Client: The target is a DUF1330 domain-containing protein from Actinomycetes: MTIQLCVLLWARPGRADAMAAYEDTVLALLGEHDGRLLQRARTAPGAPDGVPDETQLIEFAGQAGFDGFLADPRRAALSSERDAAIARTELYPVTLDRA

The starting nanobody is: QLQLQESGPGLVKPSETLSLTCTVSGGSVLNGLYFWSWIRQPPGKGLEWIGHILGEEYTNYNPSLENRVTISVDTSKNQFSLKLSSVTAADTAVYYCARGNIFSRNPLLFDYRGQGTLVTVSS

Predicted complex (target, then binder):
């Protein structure tokens, strides 16, 4: 079963570039887990307080890929960088309509 | 067979941090199909969703509690934990850990739940 996800990310104050760099590294692992990045949006400067700084649409071919991605030790090795840059990350399953 | 077991102090002083751990056996806390949730039931009241975690980083918290709540995972022990800071008597409740499917629309719908542990906030 294909798994489609929406991920919302909030950087710590002044840390949006550090968050983007961390996400560059982690999203590069997707292909090794039968995942792919479908879209990645960075919120424009000057957005109101409370909106996410980044939104990602991600797809895995199945649960085994998603589980492997979650358990990848290269992600765990970056936890200090994540915690220093990212205040909050939310994840929701979605159905992506074809445009 | 999946089992969830809460552990932690049953008595916490006002203004201190409530800390509970849920030990998961018979399945992985990193299973991507599941949110690992904390809920509570104050005496004489209904269930209240506190929050959940998927993986090590994907969290969501009840807005009424979010500035006081941290949920985290310890993958080496297959555990997830709750920290609730600055507690008052209003935080006295039975606390449960629970597993919910990520496709469920109801945040209080769980396929497995621990037995619950009473935490009393008192001097």
């Amino acid at each position: 079963m294909t798994i489609q996800l929406c991920v919302l990310l909030w950087a710590r104050p002044g840390r949006a570039d550090a968050m983007a760099a961390y996400e560059d590294t982690v999203l590069a692992l997707l292909g090794e887990h039968d995942g792919r990045l479908l879209q990645r949006a960075r919120t424009a400067p000057g957005a109101p307080d409370g909106v996410p700084d980044e939104t990602q649409l991600i797809e895995f071919a199945g649960q085994a890929g998603f589980d492997g991605f979650l358990a990848d030790p290269r992600r765990a090795a970056l936890s200090s960088e994540r915690d220093a840059a990212i205040a909050r990350t939310e994840l929701y399953p979605v159905t992506l309509d074809r445009a | 067979q999946l089992q969830l077991q809460e552990s932690g102090p049953g008595l916490v002083k006002p203004s201190e941090t409530l800390s509970l751990t849920c030990t998961v056996s018979g399945g992985s806390v990193l299973n991507g199909l599941y949110f690992w949730s904390w809920i509570r039931q104050p005496p004489g009241k209904g269930l209240e969703w506190i929050g959940h975690i998927l993986g090590e980083e994907y969290t969501n918290y009840n807005p009424s509690l979010e500035n006081r709540v941290t949920i985290s995972v310890d993958t080496s022990k297959n555990q997830f934990s709750l920290k609730l800071s600055s507690v008052t008597a209003a935080d006295t409740a039975v606390y449960y850990c629970a597993r919910g499917n990520i496709f469920s629309r109801n945040p209080l719908l769980f396929d497995y739940r621990g037995q619950g542990t009473l935490v009393t906030v008192s001097s």

Consultant: All structures and binding changes here are computational predictions, unconfirmed by measurement.

Client: Numbering each chain sequentially, what do L54E, E57Q and T59D do together in the binder's CDR2?

Consultant: Predicted affinity falls sharply, and no reliable pose emerges. Leu54 originally rests against the target's Phe66, Leu70 and Leu91, Glu57 forms salt bridges with its Arg75 and Arg82, and Thr59 pairs backbones with its Thr89. Burying a charge and losing salt bridges could both hurt, but their effects are inseparable here.

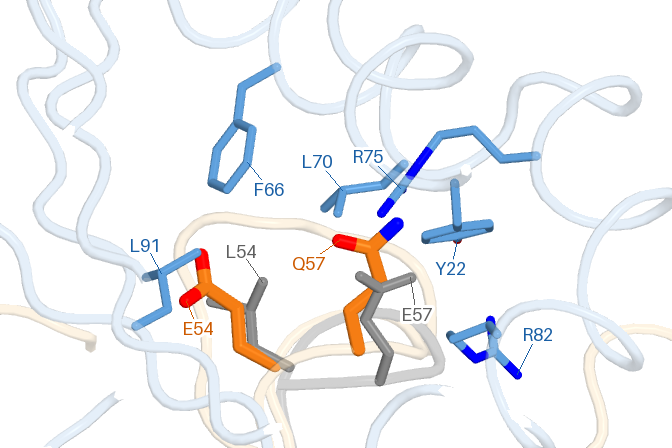
E57Q and L54E overlaid on the starting pose, with old side chains gray, new ones orange, and target residues including Phe66, Leu70, Arg75 and Arg82 blue. Dashes in these pictures mark polar contacts in a single prediction; some don't hold up in repeat predictions, and the text doesn't count them.

Client: What about L30S, in CDR1?

Consultant: It underperforms badly in silico. Leu30 leans on target Ala71, whereas the small, polar serine only grazes that helix. Binder Thr59 also loses its backbone hydrogen bond, suggesting that the disturbance spreads.

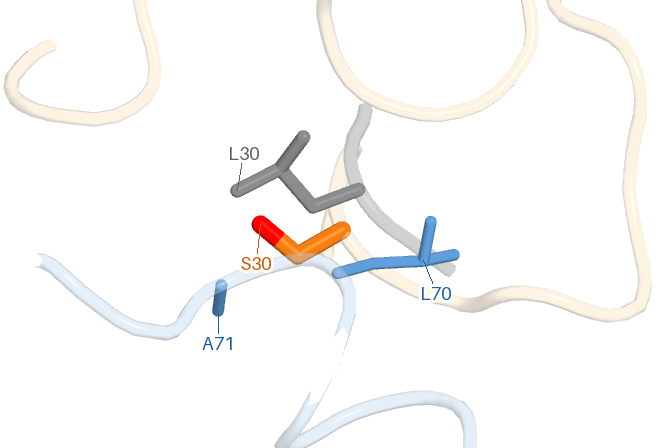
L30S beside target Leu70 and Ala71.

Client: And Y58E, in CDR2?

Consultant: That is predicted to be severely damaging. Tyr58 covers the target's Val7, Leu70, Thr89 and Leu91 and hydrogen-bonds to its Arg75. The mutant cannot be placed reliably, plausibly because a carboxylate suits this largely nonpolar patch poorly.

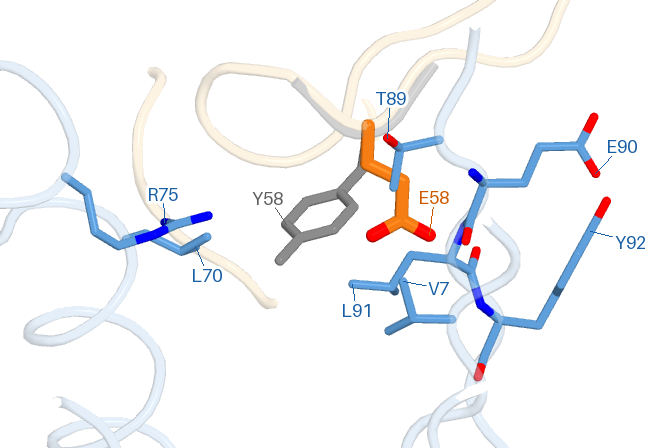
Y58E on the starting pose, near target Val7, Leu70, Arg75 and Leu91.

Client: How does F103Y, in CDR3, fare?

Consultant: It outperforms the start in silico and becomes the incumbent, the design that subsequent mutants build on. Both rings lie against target Met1 and Pro93, so the contacts leave the hydroxyl's benefit unexplained.

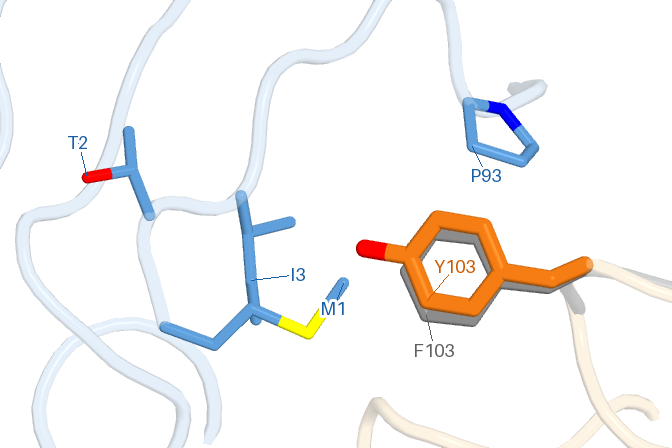
F103Y with target Met1, Thr2, Ile3 and Pro93.

Client: What does L33Y do in CDR1?

Consultant: Predicted affinity falls. Leu33 sits against target Gln63, while tyrosine only brushes that residue and nearby Asp67. Binder Asn31 also loses its hydrogen bond to Gln63, so the larger ring may unseat this stretch of loop.

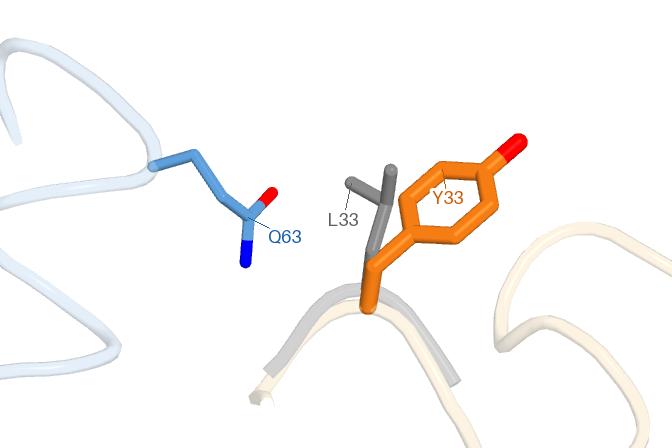
L33Y next to target Gln63.

Client: And Y103W?

Consultant: The mutant is inferior by the score. Tryptophan keeps the contact with target Pro93 but loses Met1. A single six-membered ring seems to fit that pair better.

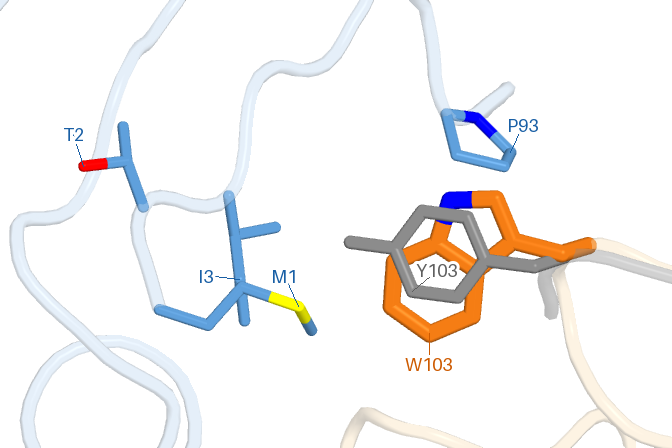
Y103W with target Met1, Thr2, Ile3 and Pro93.

Client: Suppose E57R, I102L and Y103L come together?

Consultant: Predicted affinity drops steeply, leaving no dependable pose. Arginine would face target Arg75 and Arg82, which glutamate pairs with, so repulsion is plausible. However, both CDR3 residues touching target Pro93 change too, and may share the blame.

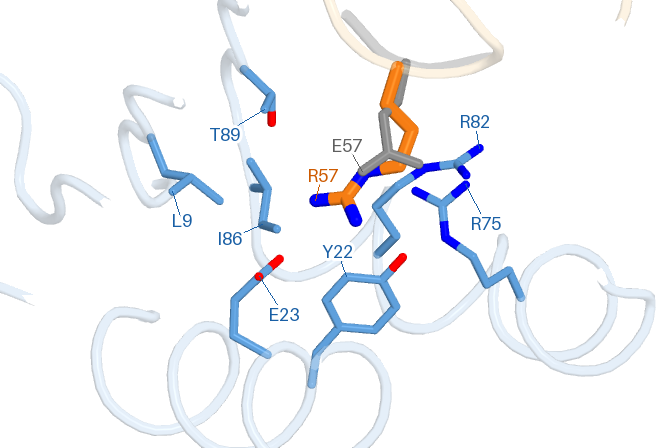
E57R on the incumbent's pose, near target Glu23, Arg75 and Arg82.

Client: What happens with G32S, in CDR1?

Consultant: It is predicted to be tolerated, with about equal standing, so Gly32 stays. Serine keeps the backbone hydrogen bond to target Asp67, adds another, and nestles against the target's Phe66, Asp67 and Leu70. Binder Asn60 also settles against target Tyr92. Extra contacts need not mean a better design.

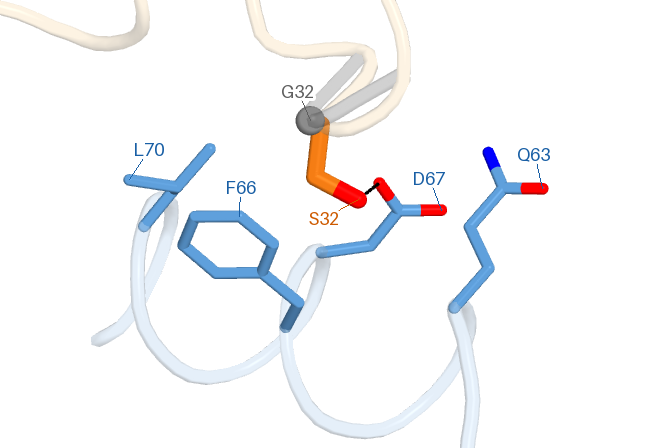
G32S among target Gln63, Phe66, Asp67 and Leu70.

Client: And F35N, in the same loop?

Consultant: It underperforms in silico. Phe35 only skims target Leu91, but asparagine makes no lasting contact, and binder Leu54 loses its hold on Leu91 too. The ring may buttress CDR2.

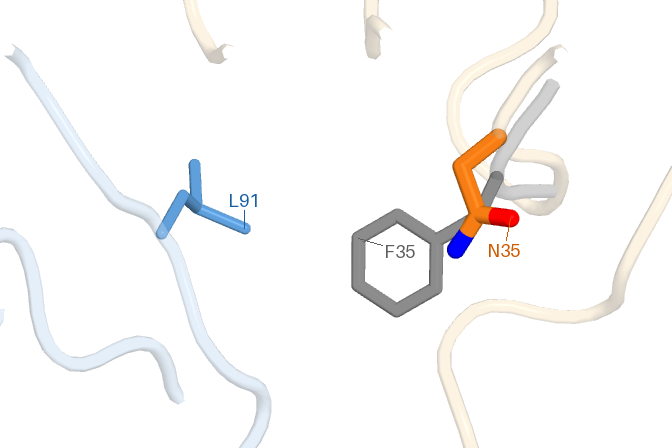
F35N near target Leu91.

Client: How about Y58F and N60R in CDR2, with L109G in CDR3?

Consultant: The combination is predicted to be advantageous, and all three replacements carry forward. Phe58 keeps tyrosine's packing without the hydrogen bond to target Arg75. Arg60 only grazes target Glu90, which the previous incumbent's Asn60 rests against, and position 109 has no stable contact either way. These contacts neither explain the gain nor single out its source.

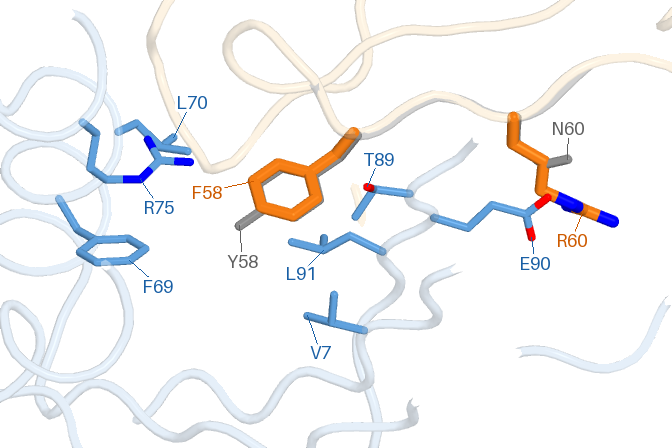
Y58F and N60R with target Val7, Leu70, Arg75, Glu90 and Leu91.

Client: What of N31L, F58L and I102Y, one in each CDR?

Consultant: This mutant is far inferior by the score and has no trustworthy pose. It removes the amide that bonds to target Gln63, takes the ring off the nonpolar patch, and enlarges a side chain touching target Pro93. Any of these could matter.

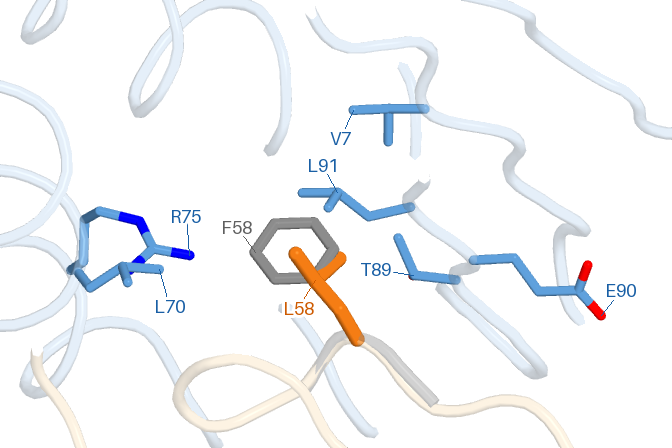
F58L on the incumbent's pose, near target Val7, Leu70, Thr89 and Leu91.

Client: And L30I?

Consultant: Predicted affinity is essentially unchanged, and Leu30 stays. Isoleucine retains target Ala71 and also reaches Leu70. Set beside serine's result, this suggests that nonpolar bulk matters more here than exact shape.

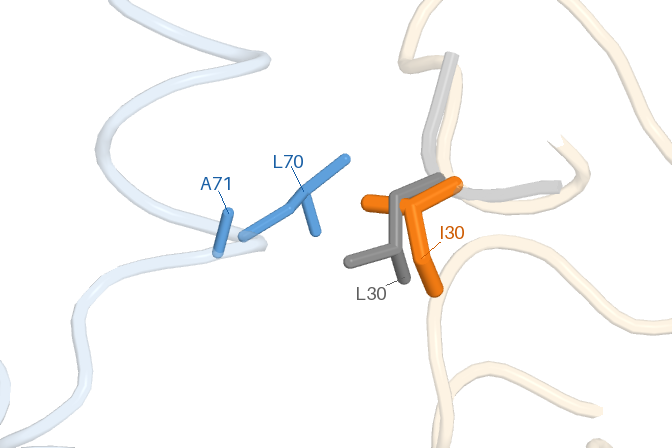
L30I beside target Leu70 and Ala71.

Client: What comes of N31L, F58V and Y103I?

Consultant: Together they are predicted to be highly damaging, and the binder's placement becomes uncertain. Leucine cannot supply Asn31's hydrogen bond to target Gln63, while smaller, branched side chains replace the rings lying on target Leu91 and Pro93. No replacement is isolated as the cause.

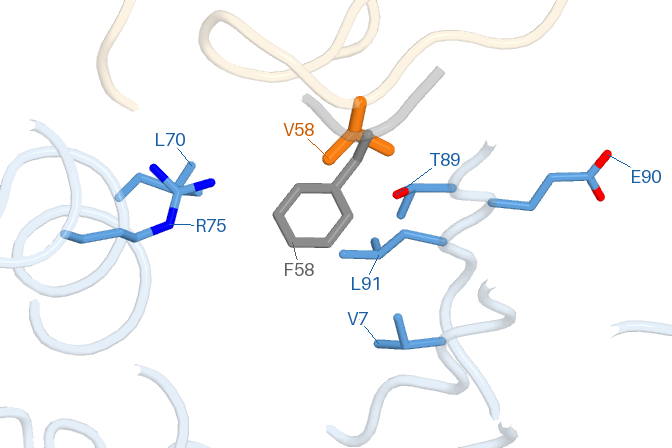
F58V with target Val7, Leu70, Thr89 and Leu91.

Client: How do E56G, F58Y and R60N fare in CDR2?

Consultant: They underperform heavily in silico. Glycine gives up Glu56's light contacts with target Leu70, Ala76 and Arg82. Tyr58 loses target Val7, and Asn60, like arginine, just brushes target Glu90. Lost negative charge or a floppier loop might contribute, but so might the two reversions.

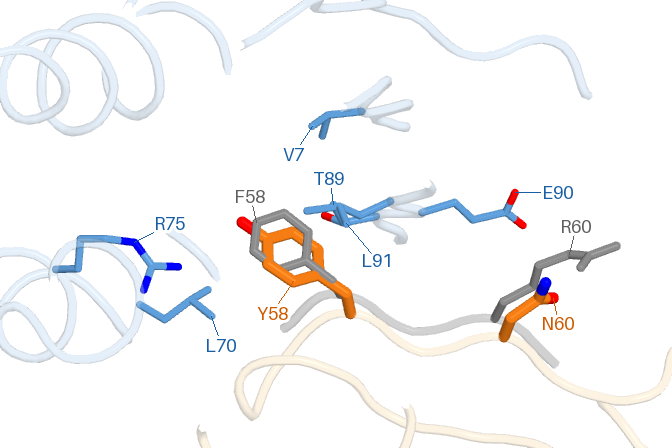
F58Y and R60N with target Val7, Leu70, Glu90 and Leu91.

Client: What about L54Q?

Consultant: Predicted affinity plunges, with no convincing pose. Leucine's partners, target Phe66, Leu70 and Leu91, are all hydrophobic, so even an uncharged polar group probably sheds water there without compensation.

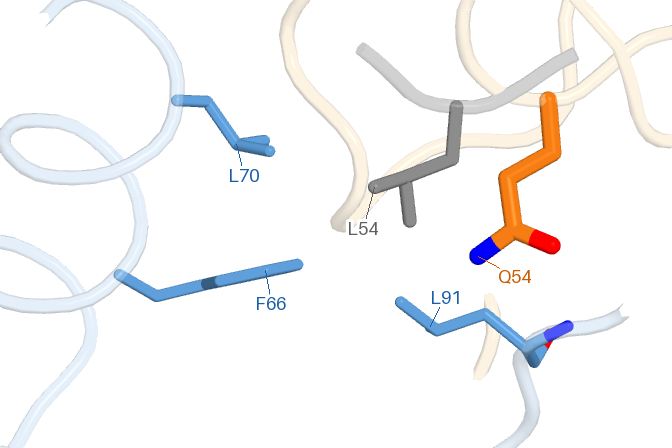
L54Q facing target Phe66, Leu70 and Leu91.

Client: And G100I, in CDR3?

Consultant: It is superior by the score and joins the incumbent. Neither residue touches the target consistently, so contacts offer no explanation. Isoleucine may stiffen the loop, though that is conjecture.

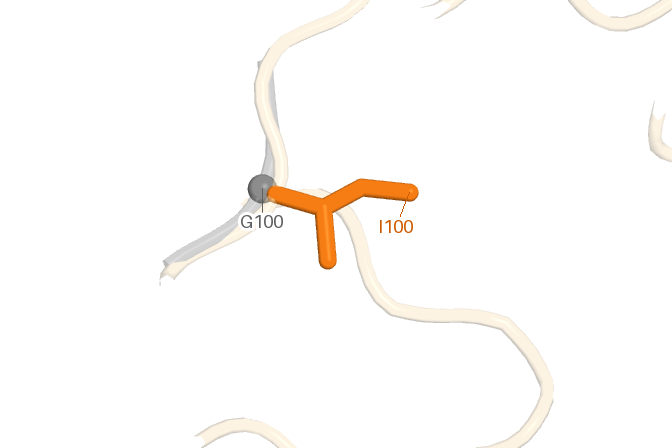
G100I, with no target residue close enough to show.

Client: What does G32I do?

Consultant: It is predicted to be very damaging, and no reliable pose results. Gly32 brings its backbone close enough to hydrogen-bond with target Asp67. There seems to be room for serine, but not for bulky, branched isoleucine.

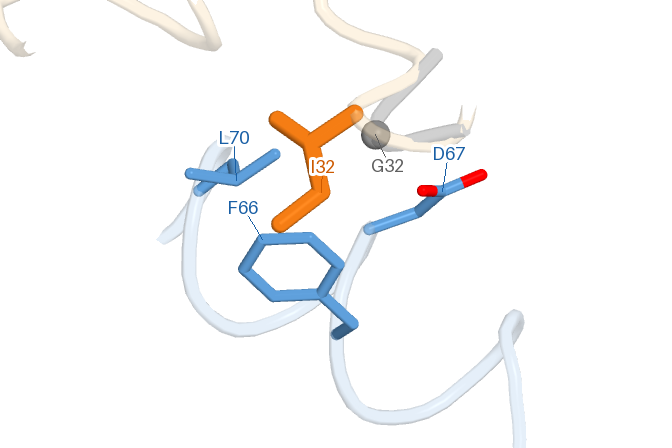
G32I on the incumbent's pose, beside target Phe66, Asp67 and Leu70.

Client: Which design is best overall?

Consultant: The one carrying Y58F, N60R, G100I, F103Y and L109G, which far outperforms the start in silico: QLQLQESGPGLVKPSETLSLTCTVSGGSVLNGLYFWSWIRQPPGKGLEWIGHILGEEFTRYNPSLENRVTISVDTSKNQFSLKLSSVTAADTAVYYCARINIYSRNPLGFDYRGQGTLVTVSS

In its confidently modelled interface, binder Arg60 rests against target Glu90, and framework Glu66 forms a salt bridge with target Arg88.

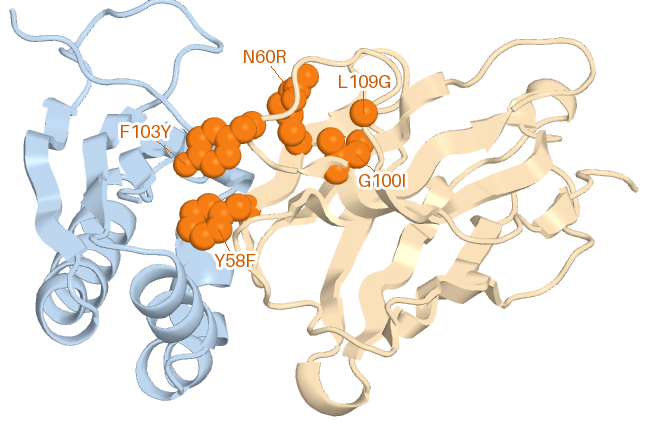
The final complex, with the target pale blue, the binder pale orange, and side chains differing from the start as orange spheres.

Client: So what does this target want from a binder?

Consultant: The predictions favor a hydrophobic center in CDR2, with Leu54 and an aromatic ring at 58 covering the target's Val7, Phe66, Leu70 and Leu91. Alongside, acidic Glu57 meets target Arg75 and Arg82, and Thr59 pairs backbones with target Thr89.

In CDR1, they favor leucine or isoleucine at 30, glycine or serine at 32, and Phe35, with Asn31 and Leu33 meeting target Gln63. In CDR3, Ile102 and Tyr103 cover target Pro93, tyrosine ranking above phenylalanine and tryptophan, and isoleucine is preferred to glycine at 100 despite lacking steady contact.

They disfavor polar replacements at 30, 35 and 54, glutamate at 58, and oversized side chains at 32, 33 and 103. Removing the negative charge at 56 or 57, or putting an aliphatic residue at 58, also looks unfavorable, though that evidence comes only from combined replacements.